Minibinder replacements against a discoidin domain-containing protein

The chemical problem at this site was to cover exposed tryptophan and tyrosine rings, set mostly in loops, while accommodating the acidic and basic side chains around them. The target was a discoidin domain-containing protein from the Terrabacteria group, possibly just one domain of it.

Target sequence: MPYSTATGGTTGTCGTSNLAQGRPASASSTENSGTPAGAAFDGNTGTRWASAWSDPQWLQVDLGVSRKICRVTLQWEAAYGKAFRLEASDDMNTWTPLYSTTTGTGGTQTLNVSGTGRYVRMTGTTRGTGYGYSLFEVQVYGTP

Starting binder, 75 residues: RLSPERRAEFRRLMDALIARHRELAAATGDEEALLSPDSLDFAYLYARVSKYLPGVSHAQLREALRTGDYAFLLQ

Structure prediction before any mutation:
């Protein structure tokens, strides 16, 4: 190679590995002990996180280190978020917006985003059903 | 089929689902819309119940929700 660039470690192509899988998770609530926050990050689409039946609710994952985040996939169960936002943070105090909507329709959403943080949080503000929020899986992609 | 522990879990679930369904029916004035084939509220209900009872039919679940009596599902 005629030369080496110094920027390879500071920007990058969006990765293909789910940074959130198996990572510690927390939530504002769980519907019951069978629907914990961790079930949205265990790589098993047969398990889910489900919230209490009220607004607002949040689900959060600790990626372990600050990451440049470029894609988030949400696999909603029937109890989807009609209005929700995604945010990233390094300290759980200052949150940088990644995405928001007031017209969500559930299902599987793949969202191209741009942000940096150790923590990724989904905050639901309007439920799409008379129940809570429920996610089979949340996948987070970024640079290595 | 259900172990005693899962049977107890199922009863707590059904009690909560029926109670919430009644609240929603009262608030909307339209129970049948909540139970329709296109309702995501019904899809939520069915997904929760069928995890415990994979063979439950839509008709059986609708009957349990309309009446509040699900004993026939537990045989």
């Amino acid at each position: 190679m005629p030369y080496s660039t110094a920027t390879g470690g500071t920007t990058g192509t969006c990765g293909t590995s789910n940074l959130a899988q198996g990572r510690p998770a927390s939530a504002s609530s769980t519907e019951n002990s069978g629907t914990p926050a961790g079930a949205a990050f265990d790589g098993n689409t047969g398990t889910r996180w489900a919230s209490a039946w009220s607004d607002p609710q949040w689900l959060q994952v600790d990626l372990g280190v600050s990451r440049k985040i470029c894609r988030v996939t949400l696999q909603w169960e029937a109890a989807y978020g009609k209005a929700f936002r995604l945010e990233a943070s390094d300290d759980m105090n200052t949150w940088t917006p990644l995405y928001s909507t007031t017209t969500g329709t559930g299902g599987t959403q793949t969202l191209n985003v741009s942000g940096t943080g150790r923590y990724v949080r989904m905050t639901g503000t309007t439920r799409g059903t008379g129940y809570g929020y429920s996610l089979f899986e949340v996948q987070v992609y970024g640079t290595p | 089929r259900l172990s005693p522990e899962r049977r107890a879990e199922f009863r707590r679930l059904m009690d909560a689902l029926i109670a919430r369904h009644r609240e929603l029916a009262a608030a909307t004035g339209d129970e049948e819309a909540l139970l329709s084939p296109d309702s995501l509220d019904f899809a939520y209900l069915y997904a929760r119940v069928s995890k415990y009872l994979p063979g439950v039919s839509h008709a059986q679940l609708r009957e349990a929700l309309r009446t509040g009596d699900y004993a026939f599902l537990l045989q």

All structures and binding outcomes here were computed, with none measured by experiment. The binder faced the target with helices 1 and 3. Each mutant was made from and compared with the template, meaning the best design so far. Replaced residues always belong to the binder.

Mutant 1. Leucine went in place of Arg20 on helix 1, with lysine in place of Asp41 and leucine in place of Tyr44 on helix 3. Arg20 and Asp41 had hydrogen-bonded to the backbone of target Gly130, and Tyr44 to target Glu31 and Trp53. The mutant ranked far worse. No reliable complex emerged, plausibly because several polar anchors were lost together.

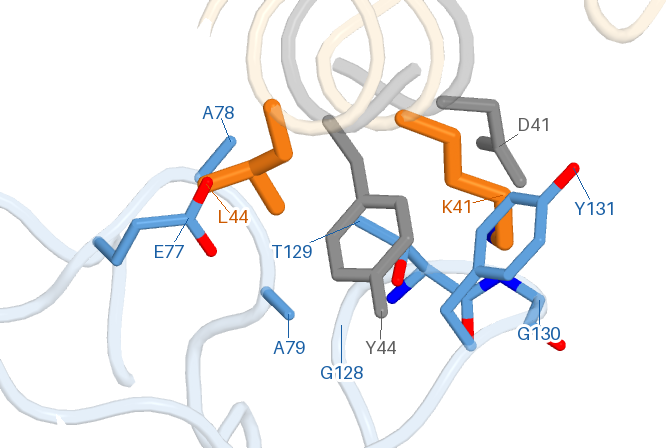
Leucine at 44 and lysine at 41 overlaid on the template's pose near target Glu77, Gly130 and Tyr131, with old side chains gray, new ones orange and target residues blue. These views use one predicted model apiece and draw its polar contacts as dashes; the text follows the consensus of the predictions, so the two can differ.

Mutant 2. Tyrosine in place of Leu24 altered a helix 1 residue that had rested against target Gly130 and Tyr131. This was predicted to be strongly deleterious. The binder's placement became uncertain, and the larger ring may not have fitted against that loop.

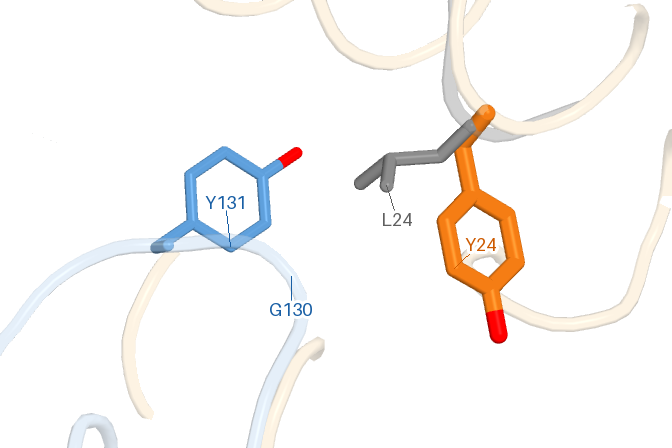
Tyrosine at 24 overlaid on the template's pose, beside target Gly130 and Tyr131.

Mutant 3. This carried glutamine in place of Arg20 and, on helix 3, aspartate in place of Arg48 and threonine in place of Lys51. Arg20 had lain against target Trp53 and Tyr131. Binder Arg48 had formed a salt bridge with target Glu31 and, like Lys51, sat near the target's own Arg48. It ranked far worse, with no dependable pose. Shortening residue 20 may have uncovered the rings, and aspartate may have repelled target Glu31.

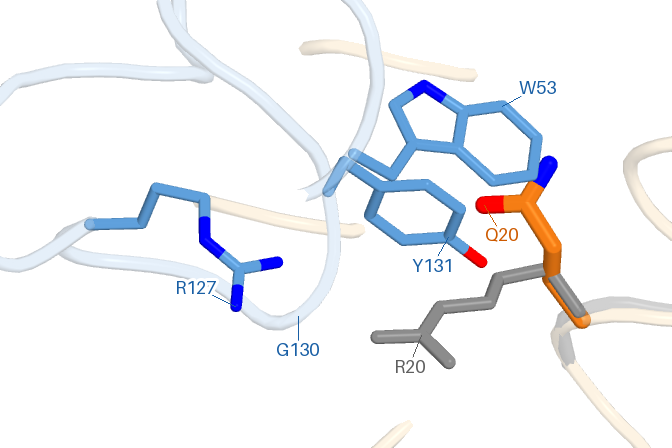
Glutamine at 20 overlaid on the template's pose, near target Trp53, Arg127 and Tyr131.

Mutant 4. Serine went in place of Ala16, alanine in place of Tyr44 and tyrosine in place of Arg48. Ala16, on helix 1, had grazed target Trp53, while the other two had both engaged target Glu31. The combination ranked worse and could not be placed reliably. Removing the Tyr44 ring probably left a gap, although its share was not isolated.

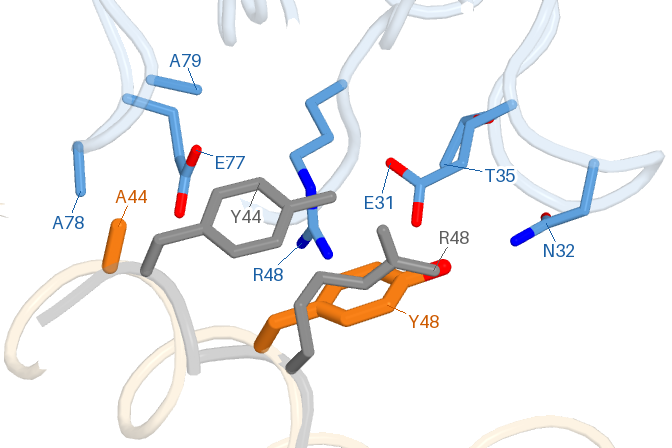
Alanine at 44 and tyrosine at 48 overlaid on the template's pose, near target Glu31, Arg48 and Glu77.

Mutant 5. The replacements were threonine in place of Arg20, phenylalanine in place of His21 and leucine in place of Lys51. Arg20 had reached target Gly130, its neighbor His21 had brushed target Tyr131, and Lys51 had approached target Arg48. Together they were predicted to be strongly deleterious. The contacts were unresolved, but threonine was probably too short to keep arginine's hydrogen bond.

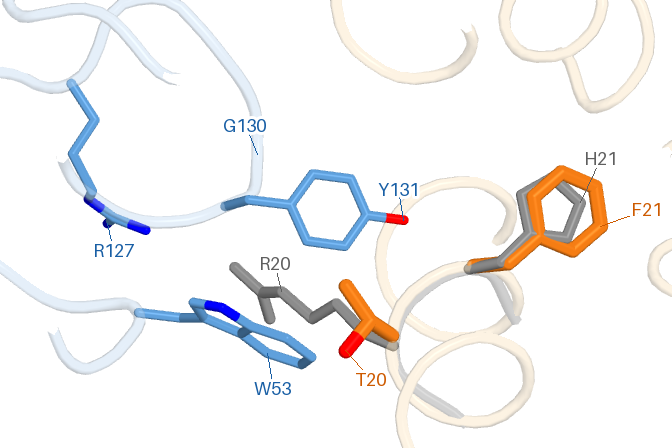
Threonine at 20 and phenylalanine at 21 overlaid on the template's pose, near target Trp53 and Tyr131.

Mutant 6. Isoleucine in place of Leu40 reshaped a helix 3 contact with target Tyr80. It ranked worse, leaving the pose in doubt. Since these side chains are equal in size and similarly hydrophobic, the position of the branch likely mattered.

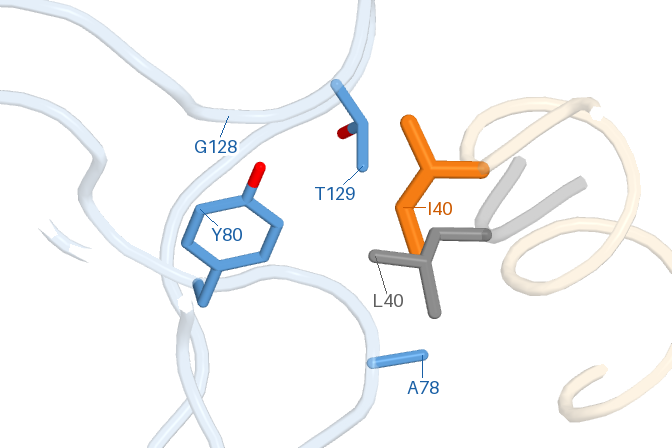
Isoleucine at 40 near target Ala78, Tyr80 and Thr129.

Mutant 7. Helix 3 received tyrosine in place of Leu40, glutamate in place of Arg48 and arginine in place of Lys51. The originals had faced target Tyr80, Glu31 and Arg48, respectively. This mutant ranked far worse and gave no trustworthy complex. Crowding at 40 or an acid opposite target Glu31 could have been responsible.

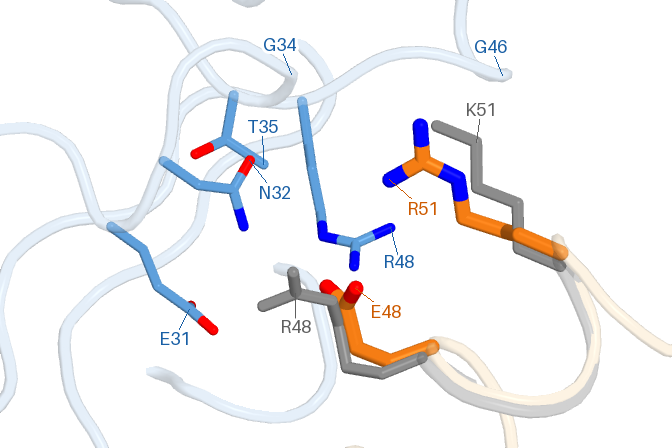
Glutamate at 48 and arginine at 51 overlaid on the template's pose, near target Glu31 and Arg48.

Mutant 8. Arginine in place of Lys51 was tried alone, where lysine had sat near the positive charge of target Arg48. It ranked better and became the template. The like charges remained close, while binder Tyr44 gained packing against target Trp53. Any benefit may therefore have been indirect, and mutant 7 had presumably suffered from its other replacements.

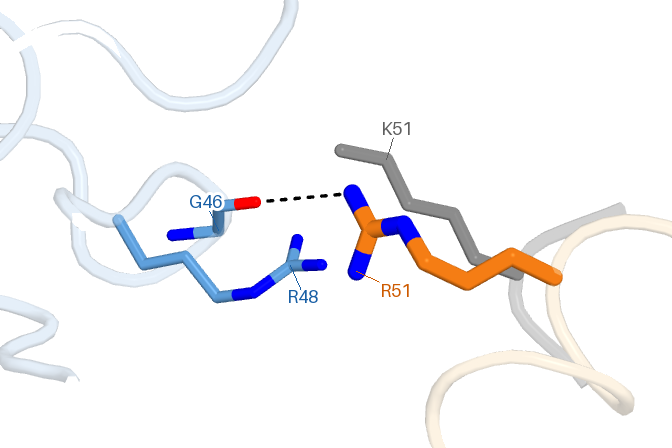
Arginine at 51 near target Gly46 and Arg48.

Mutant 9. Valine went in place of binder Arg48, which in this template formed salt bridges with target Glu31 and Glu77. The replacement was predicted to be strongly deleterious. No convincing pose remained, suggesting that this template relied on those charge pairs.

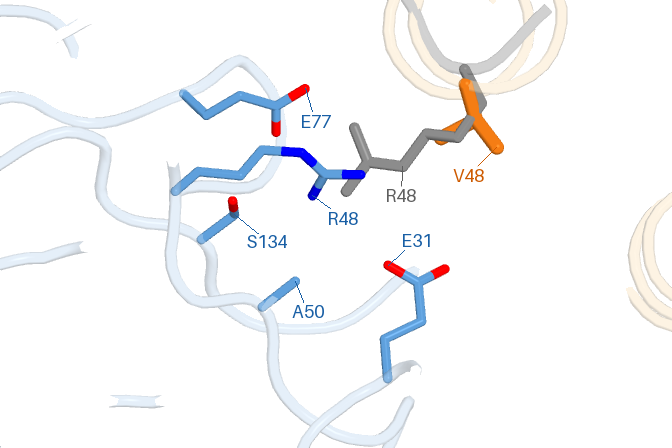
Valine at 48 near target Glu31, Arg48 and Glu77.

Mutant 10. Helix 1 took tyrosine in place of Ala16, methionine in place of Arg20 and phenylalanine in place of His21. All three had bordered the target's Trp53 and Tyr131 patch. The result ranked far worse, with uncertain contacts. Methionine can mimic arginine's hydrocarbon stem but cannot donate its hydrogen bond, and the added rings may have crowded the patch.

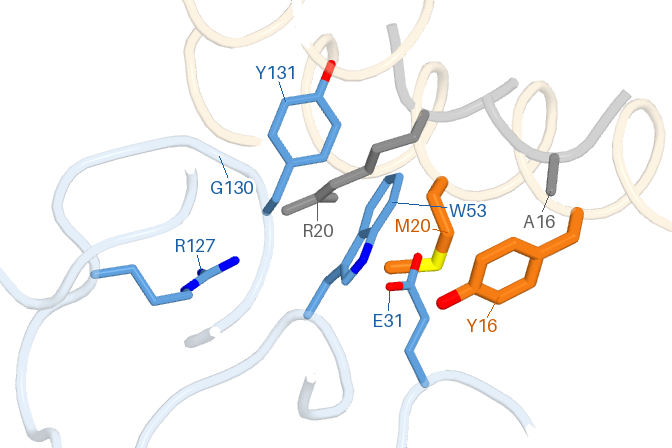
Methionine at 20 and tyrosine at 16 near target Trp53, Gly130 and Tyr131.

Mutant 11. Valine in place of Leu45 shortened a helix 3 side chain that had leaned on target Tyr131. It ranked far worse, and no binding arrangement was well supported. In this template, the smaller residue may have loosened the packing around that ring.

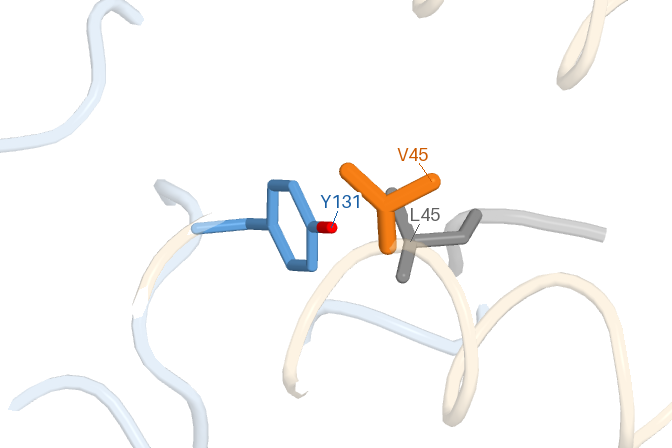
Valine at 45 beside target Tyr131.

Mutant 12. Glutamate in place of Leu13 accompanied valine in place of Leu45 and valine in place of Arg48. Leu13, on helix 1, had made no lasting target contact, Leu45 had touched target Tyr131, and binder Arg48 had paired with target Glu31 and Glu77. The set was predicted to be beneficial, and all three were carried forward. Glu13 hydrogen-bonded to target Asn32 despite lying near target Glu31, Val45 still met target Tyr131, and Val48 scarcely reached the target. Binder Leu17 gained contact with target Tyr131, while binder Tyr44 lost its hydrogen bond and packing with target Trp53. Each valine alone had ranked far worse, so the new hydrogen bond may have compensated, though Glu13 was never tested separately.

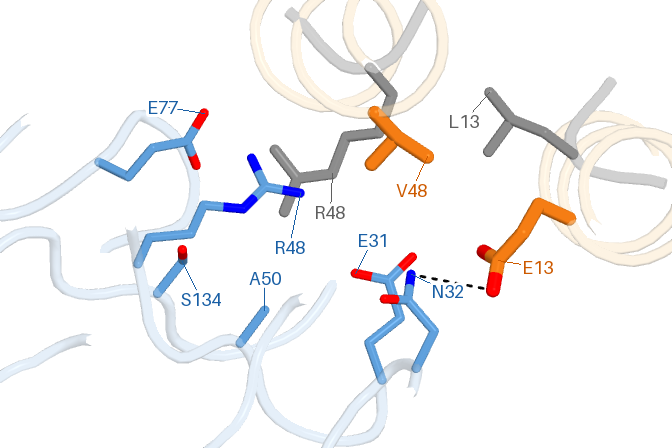
Valine at 48 and glutamate at 13 near target Glu31, Asn32 and Arg48.

Mutant 13. Valine went in place of Ala25, a helix 1 residue without a persistent target contact. This ranked better and became the template. Valine made no such contact either, so the contacts did not explain the gain.

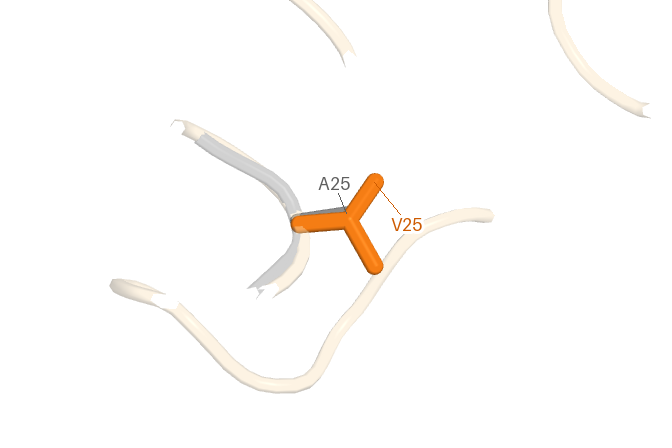
Valine at 25, with no target residue close enough to draw.

Mutant 14. This combined asparagine in place of Glu13, phenylalanine in place of Tyr44 and glutamate in place of Ala47. Glu13 and Tyr44 had hydrogen-bonded to target Asn32 and Glu31, respectively, and Ala47 on helix 3 had skimmed target Arg48 and Glu77. It ranked far worse. The binder shifted, leaving Phe44 against target Thr129 and the other two without steady contacts. Lost hydrogen bonds and repulsion from target Glu77 were both plausible causes.

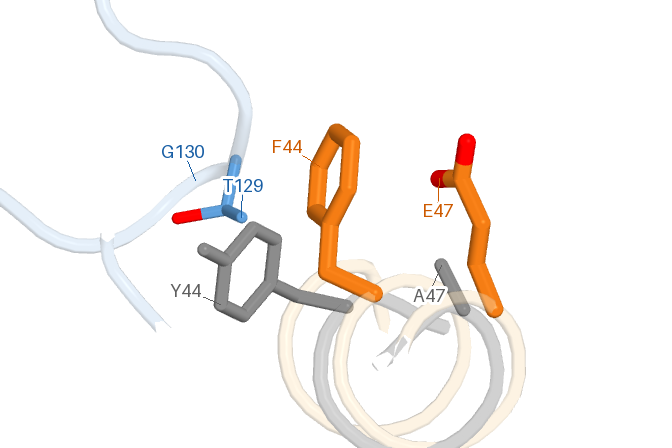
Phenylalanine at 44 and glutamate at 47, with target Thr129 and Gly130 and the old binder overlaid on the new pose.

Mutant 15. Helix 3 took asparagine in place of Asp41, glycine in place of Ala47 and glutamate in place of Tyr52. Asp41 had engaged the target loop from Thr129 to Tyr131, whereas Ala47 and Tyr52 had only glancing contacts, the latter with target Asn32. The trio was predicted to be strongly deleterious and lacked a reliable pose. Asparagine may have disturbed the loop contact, and glycine may have destabilized the helix.

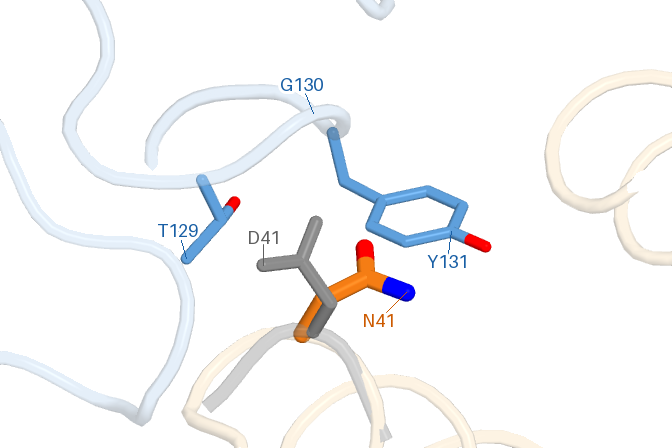
Asparagine at 41 overlaid on the template's pose, beside target Thr129, Gly130 and Tyr131.

Mutant 16. Proline went in place of Leu17, serine in place of Asp41 and methionine in place of Ala43. Leu17 had covered target Trp53 and Tyr131, Asp41 had bonded to target Gly130, and Ala43 on helix 3 had just reached target Glu77 and Ala78. This ranked far worse, with no clear placement. Proline likely distorted helix 1, though the other replacements could also have contributed.

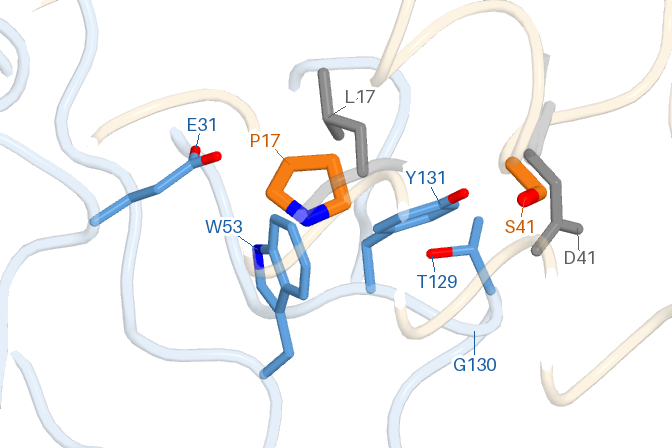
Serine at 41 and proline at 17 overlaid on the template's pose, near target Trp53, Gly130 and Tyr131.

Mutant 17. Phenylalanine went in place of Ala16, which by now nestled against target Trp53. It was predicted to be strongly deleterious. The new ring still touched that tryptophan, but binder Glu13 and Leu40 lost packing against target Asn32 and Ala78, respectively. The extra bulk may have nudged the binder away.

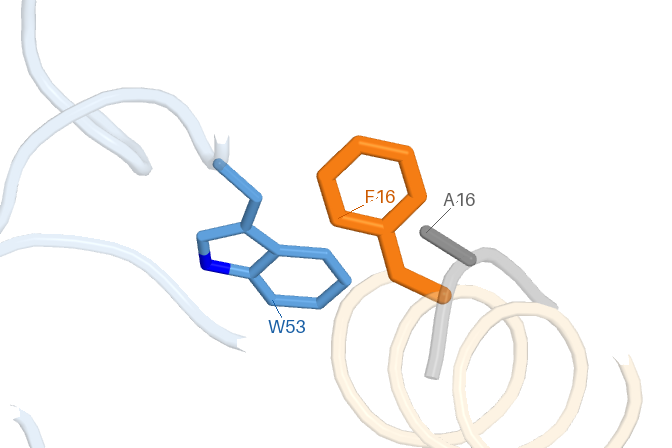
Phenylalanine at 16 beside target Trp53.

The best design was mutant 13, which carried Glu13, Val25, Val45, Val48 and Arg51. It ranked far better than the start and had a confidently predicted interface.

Final sequence: RLSPERRAEFRREMDALIARHRELVAATGDEEALLSPDSLDFAYVYAVVSRYLPGVSHAQLREALRTGDYAFLLQ

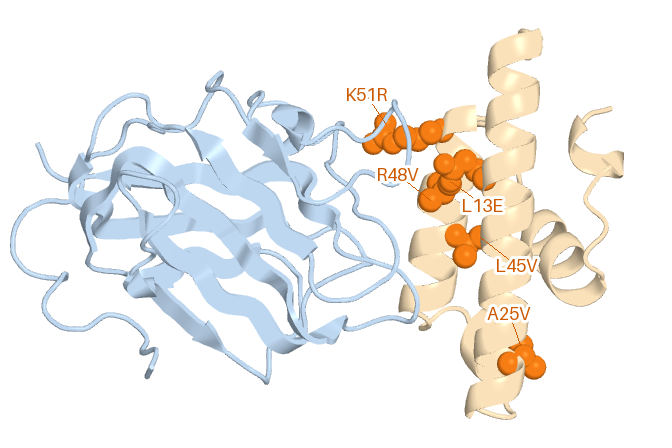
The final complex, with the target pale blue, the binder pale orange and side chains that differ from the start as orange spheres.

Overall, the predictions favored a close aliphatic cover for the target's rings: binder Ala16 and Leu17 on target Trp53, binder Leu17, Leu24 and Val45 on target Tyr131, and binder Leu40 on target Tyr80. They also favored polar residues that both packed and hydrogen-bonded: binder Arg20 and Asp41 at the target Gly130 backbone, binder Tyr44 at target Glu31, and binder Glu13 at target Asn32. Those four positions were only changed in combinations, so their individual importance remained an inference. Arginine at binder position 51 and valine at 25 each helped as single replacements.

The predictions disfavored aromatic bulk at binder positions 16 and 24, isoleucine at 40, and the combinations that put an acid at 48 or proline at 17. Valines at 45 and 48 were favored only together and alongside Glu13, so those three are best treated as a set.